# Learning a Rieske protein surface, one mutation at a time

The target is the Rieske subunit of the mitochondrial cytochrome b-c1 complex, an iron-sulfur protein of the respiratory chain. The binder is a nanobody, a single antibody domain that reaches its target mainly through three loops, CDR1, CDR2 and CDR3.

Target sequence: MTFMWTGKPLFVRHRTEKEITAEQNIALSELRDPQHDKDRVTNPTWVIIIGVCTHLGCVPIANAGDYGGYYCPCHGSHYDASGRMRKGPAPLNLEVPYYEFPDEDTVIVG

Starting binder sequence: EVQLVESGGGVVQPGGSLRLSCVASRIPFSRISFAWYRQTPGNQRDWLATIYSDGSTDYADSVKGRFTVSRDNAKNTVYLQMNSLRPEDTALYYCRDSRRSYWGQGTLVTVSS

Computed backbone of the complex, before any changes:
Amino acid sequence: MTFMWTGKPLFVRHRTEKEITAEQNIALSELRDPQHDKDRVTNPTWVIIIGVCTHLGCVPIANAGDYGGYYCPCHGSHYDASGRMRKGPAPLNLEVPYYEFPDEDTVIVG
Amino acid sequence: EVQLVESGGGVVQPGGSLRLSCVASRIPFSRISFAWYRQTPGNQRDWLATIYSDGSTDYADSVKGRFTVSRDNAKNTVYLQMNSLRPEDTALYYCRDSRRSYWGQGTLVTVSS
């Protein structure tokens, strides 16, 4: 799902148990910008990220690329299902905004 | 705007200790995980340690047993206690909010005899 928040795309992704396990098992040594998936989510089922490529600011395409996550078509950056940088020119992971879940069906961002 | 400011770096002899600080502003500090990284010229930033919002910690193998990360939620501050320092620990040290793509200026640690 894609929303607009503060003039930027906001990606909200529901993850399957297989996707969660795969991202939790990625070794930090494989990452250009090391972060555990645990550090990027409040509830592992939900990934909330700002859809602005950290290279030059293009909007990545969801459900694209070689890592089951996001693909920036401008210069070929590939992000995983945690929004972490895996391949291409971008230097950093996609940003996670501050957010909270007041209940199972609601998220407040900002 | 969220801001993280690292301090406490300096020059120390091998075997010595330093305590780095990272002060955060305008952040819901108690709900955020923080991590420490270091960087030498020409290399990628290396992850060192993470402290989660619940107080649990993870460490890179290269620093486990020598470095301790801690937090003081009342002061919005994260600490890195570095003991048994070695020349290879010489680097620029960065604190990072685990969710943000921001890097501060860092604090320089030099270990030399």
């Amino acid at each position: 799902m894609t929303f607009m928040w503060t003039g930027k795309p906001l990606f909200v992704r529901h993850r399957t148990e297989k996707e969660i396990t795969a991202e939790q098992n990625i070794a930090l040594s494989e990452l250009r910008d090391p972060q555990h998936d645990k550090d990027r989510v409040t509830n592992p089922t939900w990934v909330i990220i700002i859809g602005v490529c950290t290279h030059l600011g293009c909007v990545p395409i969801a459900n694209a690329g070689d890592y089951g996550g996001y693909y920036c078509p401008c210069h070929g950056s590939h992000y995983d299902a945690s929004g972490r940088m895996r391949k291409g020119p971008a230097p950093l992971n996609l940003e996670v905004p501050y957010y909270e879940f007041p209940d199972e069906d609601t998220v407040i961002v900002g | 705007e969220v801001q993280l400011v690292e301090s406490g770096g300096g020059v120390v002899q091998p075997g010595g200790s330093l305590r780095l600080s990272c002060v955060a502003s305008r952040i819901p500090f108690s709900r955020i995980s923080f991590a420490w990284y270091r960087q030498t010229p020409g290399n990628q930033r290396d992850w060192l340690a993470t402290i989660y919002s619940d107080g649990s910690t993870d460490y890179a193998d290269s620093v486990k047993g020598r470095f301790t990360v801690s937090r003081d939620n009342a002061k919005n501050t994260v600490y890195l206690q570095m003991n048994s320092l070695r020349p290879e620990d010489t680097a620029l040290y960065y604190c990072r909010d685990s969710r943000r793509s921001y890097w501060g200026q860092g604090t320089l640690v030099t270990v030399s005899s």

Residues are numbered sequentially along each chain shown, so binder numbers may differ from standard antibody schemes. Every structure and every outcome here was computed by a prediction model; no assay measured any of this binding.

## The site and the starting design

The target site combined a helical part, with Leu28, Lys38, Asp39 and Arg40, and loops running through Asp33 to His36, Val41 and Thr42, and Leu92 to Glu100. It offered acidic residues, a few basic ones, and greasy or aromatic surface around Val96, Tyr98 and Tyr99.

In the starting model, the binder's CDR1 residues Ile27, Pro28 and Ile32 packed against target Tyr98, while Arg31 formed a salt bridge with Glu100. In CDR2, Tyr52 packed on Lys38. CDR3 supplied Arg96, paired with Asp33, along with Asp97, Ser98, Arg99 and Arg100. Framework residues Tyr37 and Trp47 touched Pro34 and Leu28.

Each round below tested one or two mutations on the reference, meaning the best design so far.

## Round 1: Ile32 to Trp and Arg96 to Tyr

Together, these mutations were predicted to diminish binding, and the starting design remained the reference. Ile32 had packed on target Tyr98, and Arg96 had formed a salt bridge with Asp33 while packing on Gln35. The variant's placement was too uncertain to read new contacts. Tyrosine has no positive charge to offer Asp33, which may have contributed, but the pair was not separated.

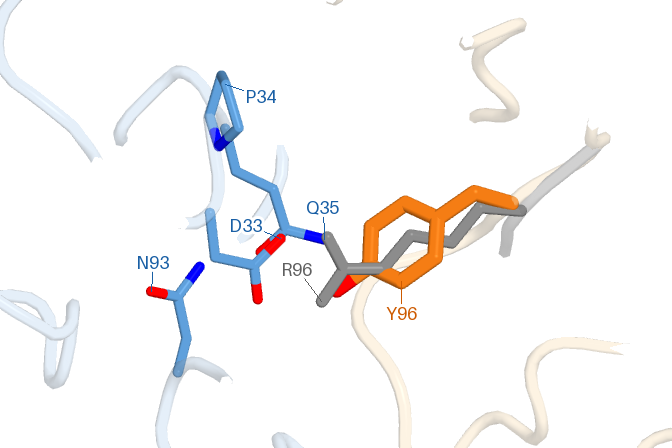
Arg96 to Tyr laid onto the earlier design's pose, with the old side chain in gray, the new one in orange, and target residues Asp33, Pro34, Gln35 and Asn93 in blue. The close-ups each come from a single predicted structure, whose polar contacts are dashed; the description keeps to bonds found in a majority of the models.

## Round 2: Arg99 to Met and Arg100 to Val

The predicted effect of this CDR3 pair was negative, so the reference did not change. Arg99 had hydrogen-bonded to target Thr42 and packed on Val96; Arg100 had formed a salt bridge with Glu95 and also contacted Tyr98. The model gave no reliable view of the replacements. Both are uncharged, so losing the charge pairing with Glu95 is one possible reason.

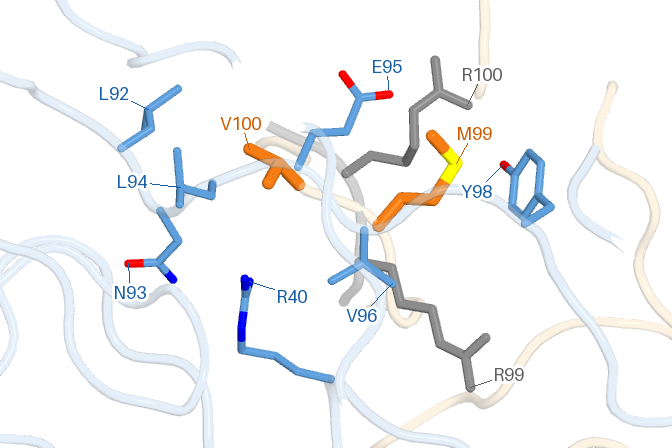
Arg99 to Met and Arg100 to Val beside target residues Arg40, Leu92, Asn93, Leu94, Glu95, Val96 and Tyr98.

## Round 3: Arg31 to Ile and Ile32 to Tyr

Binding was again predicted to diminish, and the starting design was kept. Before the change, Arg31 paired with target Glu100 and its neighbor Ile32 packed on Tyr98. Contacts after it could not be trusted. Isoleucine cannot form a salt bridge with Glu100, which may have hurt, although the effect of tyrosine at position 32 was not isolated.

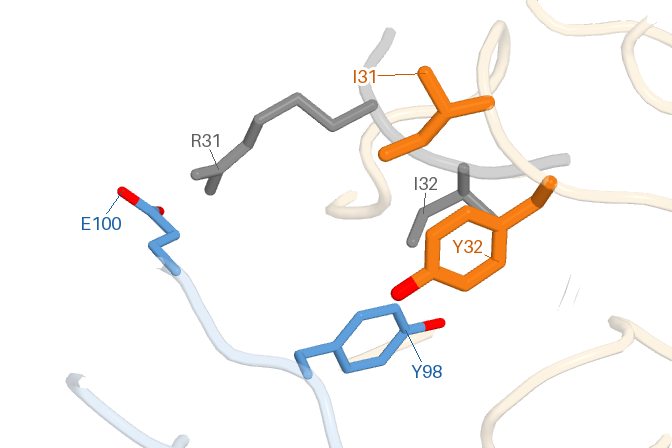
Arg31 to Ile and Ile32 to Tyr, with target residues Tyr98 and Glu100.

## Round 4: Pro28 to Asp and Arg100 to Ile

This combination of a CDR1 and a CDR3 mutation was predicted to diminish binding and was not carried forward. Pro28 had packed on target Tyr98, and Arg100 had contacted both Tyr98 and Glu95. With the variant's pose unresolved, the cause stayed open. One plausible contribution is that aspartate put a charge where a nonpolar residue had met an aromatic ring.

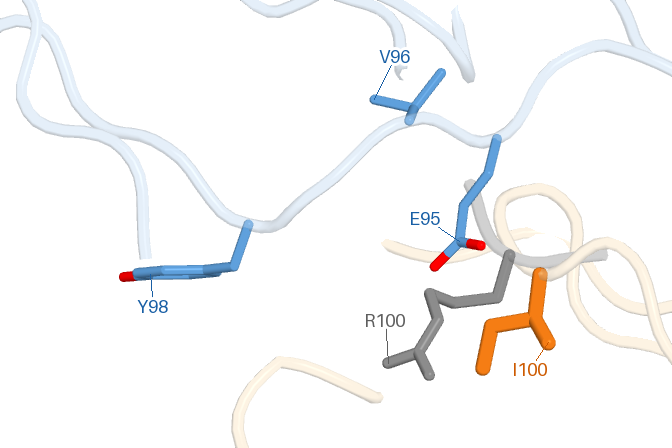
Arg100 to Ile near target residues Glu95, Val96 and Tyr98.

## Round 5: Thr50 to Ser and Arg100 to Gly

Here the pair was predicted to boost binding, and it became the new reference. In CDR2, Thr50 had only grazed target Asp39, whereas Ser50 hydrogen-bonded to it. In CDR3, Gly100 gave up Arg100's salt bridge with Glu95 and its contacts with Tyr98, leaving only slight contact with Gln35.

Elsewhere, Arg31 now packed on Glu100, Gln44 hydrogen-bonded to the backbone of Leu31, and Trp47 packed on His36. These gains may have outweighed the lost arginine contacts, but the model does not show which mutation brought the benefit.

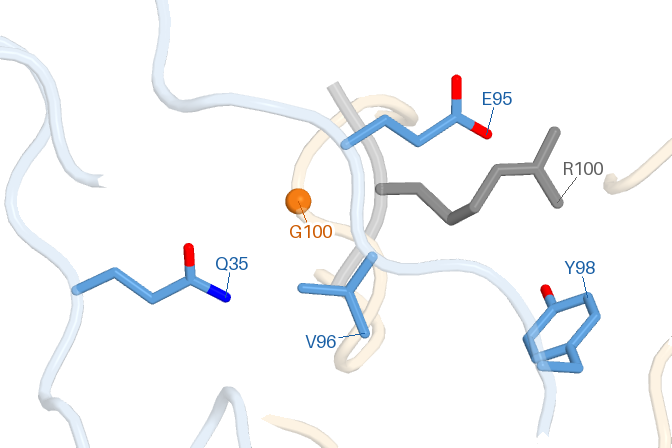
Arg100 to Gly, with target residues Gln35, Glu95, Val96 and Tyr98.

## Round 6: Arg96 to Tyr

Tested alone on the new reference, this mutation had a strongly negative predicted effect and was dropped. Arg96 had held a salt bridge with target Asp33 and a hydrogen bond to the backbone of Pro34. No dependable contacts could be assigned to Tyr96. The likeliest reason is charge: tyrosine is large and can hydrogen-bond, but it cannot replace arginine's positive charge opposite Asp33.

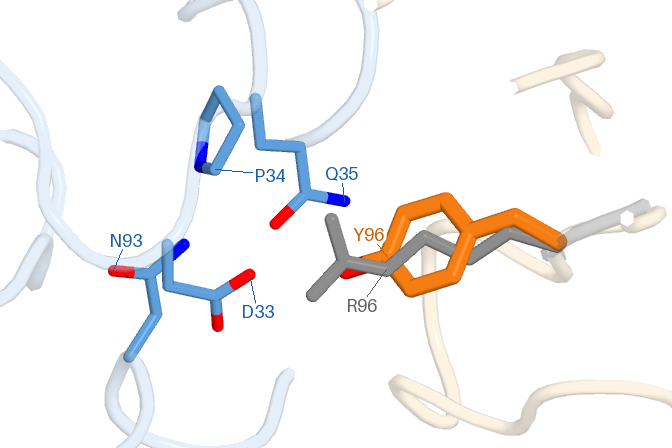
Arg96 to Tyr laid onto the earlier design's pose, near target residues Asp33, Pro34, Gln35 and Asn93.

## Round 7: Ser50 to Arg and Arg99 to Asp

The model predicted a large loss of binding for this pair, leaving the round 5 design as the reference. There, Ser50 hydrogen-bonded to target Asp39, while Arg99 formed a salt bridge with Glu95 and packed on Val96 and Tyr98. The variant had no trustworthy pose. Aspartate reverses the charge at position 99 and would be expected to repel Glu95, though arginine at position 50 may also have mattered.

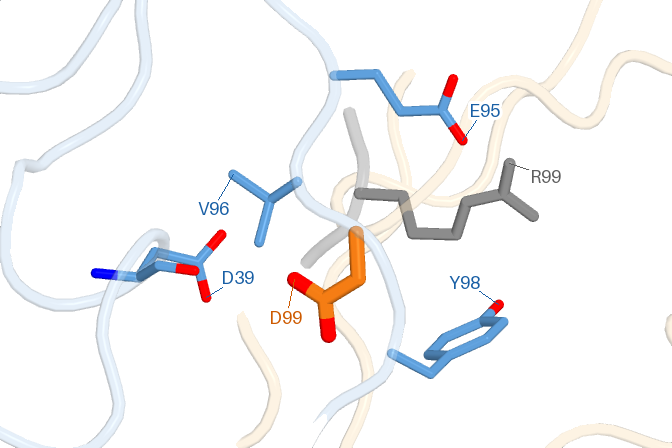
Arg99 to Asp, with target residues Asp39, Glu95, Val96 and Tyr98.

## Round 8: Arg31 to Ser and Arg99 to Lys

Binding was predicted to diminish, and neither mutation was retained. Ser31 lost both the packing and the salt bridge that Arg31 had made with target Glu100. Lys99 still packed on Val96 and Tyr98 and added Tyr99, but its modelled contacts no longer included a salt bridge with Glu95.

Tyr102 gained packing on Tyr98, while Gln44 lost its hydrogen bond to the backbone of Leu31. The lost charge pairings may explain the decline, but the two positions cannot be judged separately.

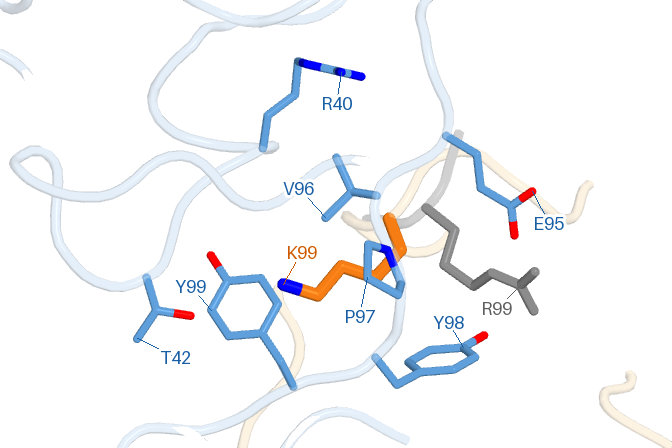
Arg99 to Lys among target residues Arg40, Thr42, Glu95, Val96, Pro97, Tyr98 and Tyr99.

## Round 9: Arg99 to Phe

This single mutation was predicted to boost binding, and Phe99 entered the reference. Arg99's salt bridge with target Glu95 disappeared. In exchange, Phe99 kept its predecessor's packing on Val96 and Tyr98 and extended it to Arg40, Val41, Thr42 and Tyr99. A large aromatic side chain probably suited this largely nonpolar and aromatic surface better than a charged one.

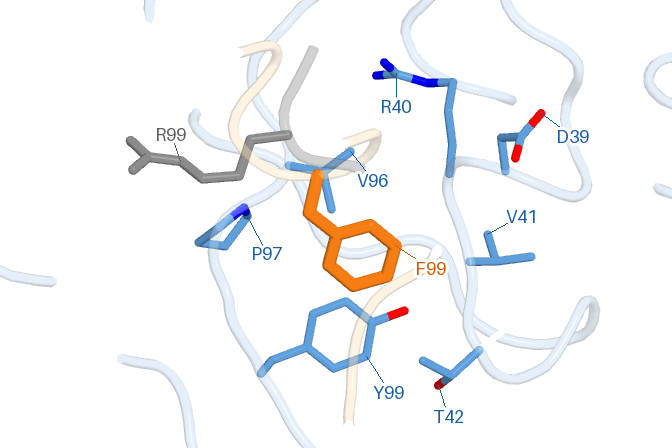
Arg99 to Phe, with target residues Asp39, Arg40, Val41, Thr42, Val96, Pro97 and Tyr99.

## Round 10: Arg96 to Thr

A large drop in binding was predicted, so Arg96 stayed. In the reference it formed a salt bridge with target Asp33, hydrogen-bonded to the backbone of Pro34 and packed on Gln35. Thr96 could not be placed with confidence. Threonine is polar but short and uncharged, so it probably could not make up for the lost charge pairing.

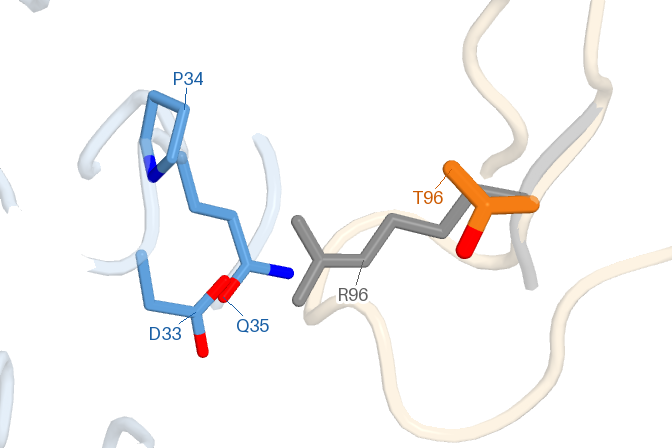
Arg96 to Thr laid onto the earlier design's pose, with target residues Asp33, Pro34 and Gln35.

## Round 11: Ile27 to Val and Ser33 to Ile

The predicted effect of these two CDR1 mutations was positive, and both were carried forward. Val27, slightly smaller than Ile27, now only brushed target Tyr98. Ile33 packed on Asp39, where Ser33 had made slight contact.

In CDR2, Tyr52 gained a hydrogen bond to Asp39, but Asp58 lost its salt bridge with Lys38. The larger side chain at position 33 may have helped by filling more space beside Asp39, though it was not tested alone.

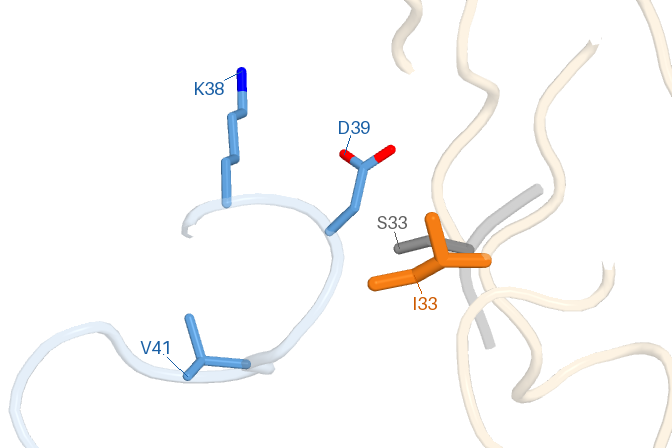
Ser33 to Ile near target residues Lys38, Asp39 and Val41.

## Round 12: Pro28 to Tyr and Arg31 to Pro

This pair was predicted to diminish binding, and the round 11 design remained the reference. Pro28 had packed on target Tyr98, but Tyr28 made no lasting contact with the target. Pro31 lost the salt bridge with Glu100 and only skimmed Tyr98. Asp97's packing on Tyr98 was lost too. The missing charge at position 31 may have contributed, alongside the weaker contacts with Tyr98.

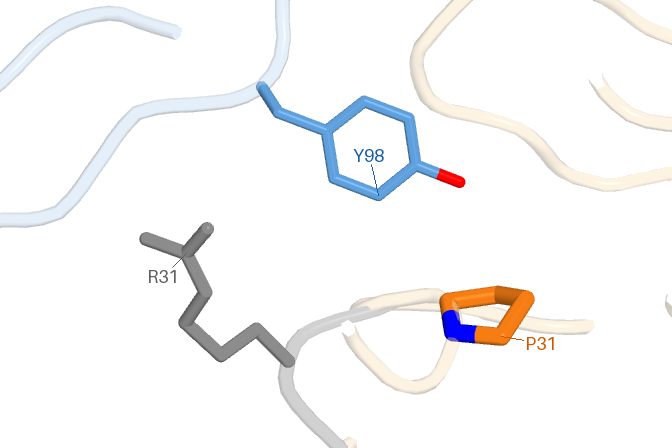
Arg31 to Pro near target Tyr98, with the old binder laid onto the new pose.

## Round 13: Tyr52 to Lys and Asp58 to Ala

For these CDR2 mutations, the predicted effect was strongly negative, and the reference was left alone. Tyr52 had packed on target Lys38 and Asp39 and hydrogen-bonded to Asp39. Lys52 made only slight contact with Lys38 and Val41. Asp58 had been close to Lys38 without a salt bridge, and Ala58 stayed similarly close.

Gln44 gained packing on Pro34. Placing a positive lysine near Lys38 was probably unfavorable, though Asp58's negative charge was removed at the same time.

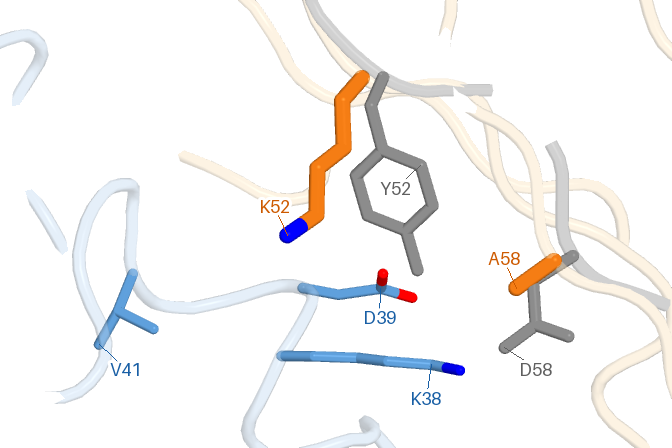
Tyr52 to Lys and Asp58 to Ala, with target residues Lys38, Asp39 and Val41.

## Round 14: Arg31 to Ile and Asp97 to Val

Binding was predicted to fall sharply, and the pair was rejected. Arg31 had paired with target Glu100, while Asp97 in CDR3 had hydrogen-bonded to Tyr98 and packed on it. The variant's interface was too poorly defined to interpret. Valine's side chain cannot hydrogen-bond, which may have cost the contact with Tyr98, but the share of each mutation is unknown.

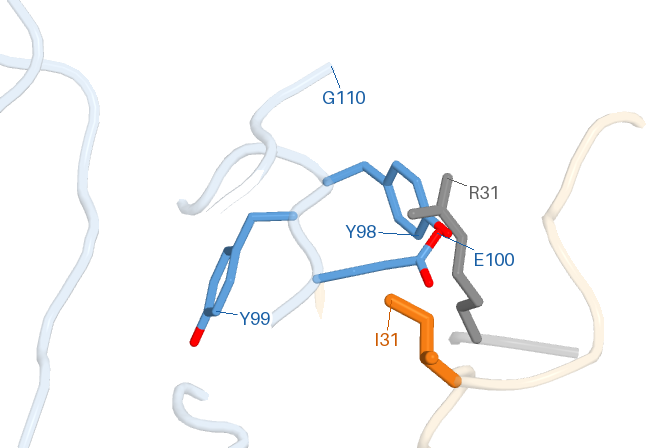
Arg31 to Ile, with target residues Tyr98, Tyr99, Glu100 and Gly110.

## Round 15: Ile32 to Thr and Ser101 to Asn

This combination was predicted to boost binding and replaced the reference. Thr32 still packed on target Tyr98, as Ile32 had. Asn101 came into slight contact with Leu92, where Ser101 had made no steady contact, and Val27 regained packing on Tyr98. These changes are small, and they do not clearly explain the improvement or show which mutation mattered.

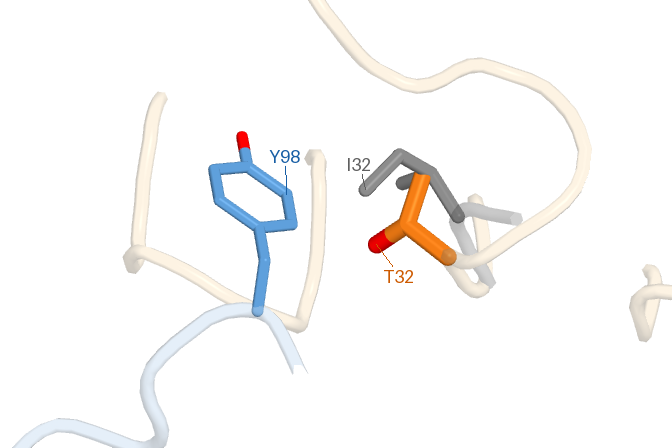
Ile32 to Thr beside target Tyr98.

## Round 16: Ser53 to Leu and Thr57 to Ala

The model again favored the change, predicting better binding, and both CDR2 mutations joined the reference. Ser53 had no steady contact with the target, but Leu53 packed on Thr42. Position 57 had no steady contact before or after. The added packing from the larger, nonpolar leucine is the more visible explanation, though the contacts cannot exclude an indirect effect from Ala57.

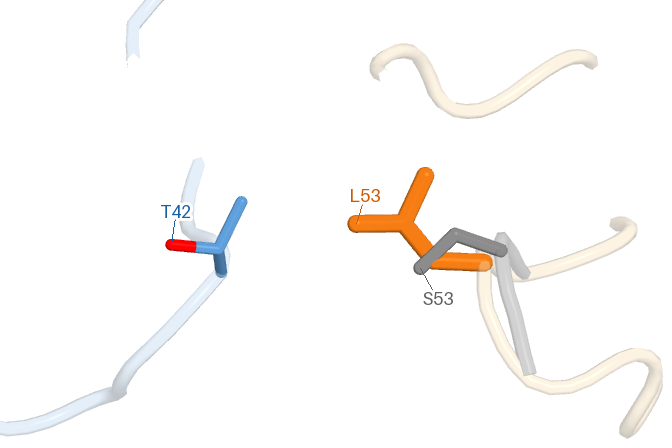
Ser53 to Leu near target Thr42.

## Round 17: Arg31 to Leu and Asp58 to Ser

Predicted binding was essentially unchanged, so the round 16 design stayed in place. Arg31 had packed on target Glu100 and hydrogen-bonded to the backbone of Gly110; Leu31 kept only the packing. Ser58 lost Asp58's salt bridge with Lys38 and made slight contact instead.

Arg96 gained a hydrogen bond to the backbone of Pro34, and the backbone of Ser98 gained one to Gln35. These gains may have offset the losses.

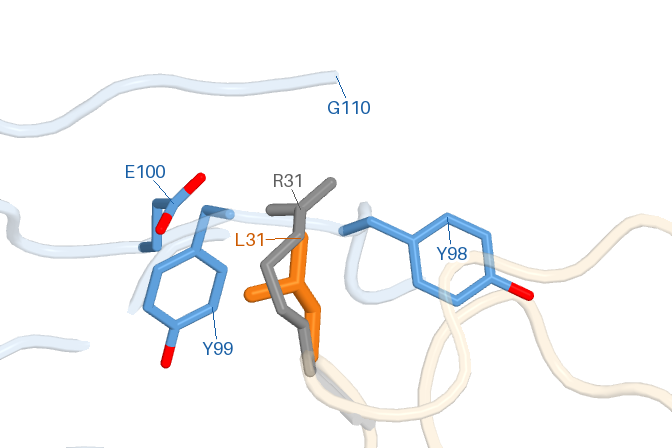
Arg31 to Leu, with target residues Tyr98, Tyr99, Glu100 and Gly110.

## The best design

The round 16 design was the overall best, with predicted binding far better than the start. It combined the mutations from rounds 5, 9, 11, 15 and 16, and its modelled interface was confident.

Final binder sequence: EVQLVESGGGVVQPGGSLRLSCVASRVPFSRTIFAWYRQTPGNQRDWLASIYLDGSADYADSVKGRFTVSRDNAKNTVYLQMNSLRPEDTALYYCRDSFGNYWGQGTLVTVSS

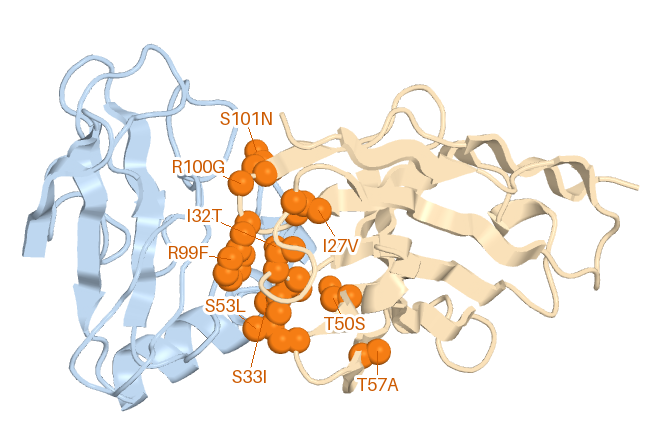
The whole final complex, with the target in pale blue, the binder in pale orange, and side chains that differ from the start shown as orange spheres.

## What this target wants from a binder

The clearest preference is for arginine at binder position 96, opposite target Asp33. Tyrosine and threonine each brought a large predicted loss when tested alone. The predictions favor keeping a long, positively charged side chain here and avoiding neutral substitutes.

Position 99 favors a large aromatic. Phenylalanine improved predicted binding on its own, packing across Arg40, Val41, Thr42 and the Val96 to Tyr99 stretch. Methionine, lysine and aspartate appeared only in losing pairs, so their individual costs are uncertain. At neighboring position 100, glycine was accepted in a winning pair, while valine and isoleucine appeared in losing ones. Contact with Glu95 through Arg100 was therefore not essential.

Around target Asp39, the predictions favor small, polar Ser50, nonpolar Ile33 and aromatic Tyr52, which can both pack and hydrogen-bond. Arginine at position 50 and lysine at position 52 are poor bets, although each was tested with a second mutation. Nearby, Leu53 offers useful packing on Thr42.

Target Tyr98 is met by Val27, Pro28, Thr32 and Asp97. Threonine at position 32 was compatible with a gain, while the bulkier tryptophan and tyrosine came in losing pairs. Proline at position 28 and aspartate at position 97 are sensible to keep, since every pair that replaced either one was predicted to do worse.

Positions 31 and 58 look more flexible. Arg31 can pair with Glu100, and Asp58 with Lys38, yet replacing them with leucine and serine together left predicted binding about the same. Other changes at position 31 came in losing pairs, so this tolerance should not be assumed for every side chain.

Overall, the predictions favor a firm charge pairing at Asp33, a broad aromatic contact near Val96 and Tyr99, and compact, well-matched contacts around Asp39 and Tyr98. They give less support to adding charge or bulk wherever space seems available.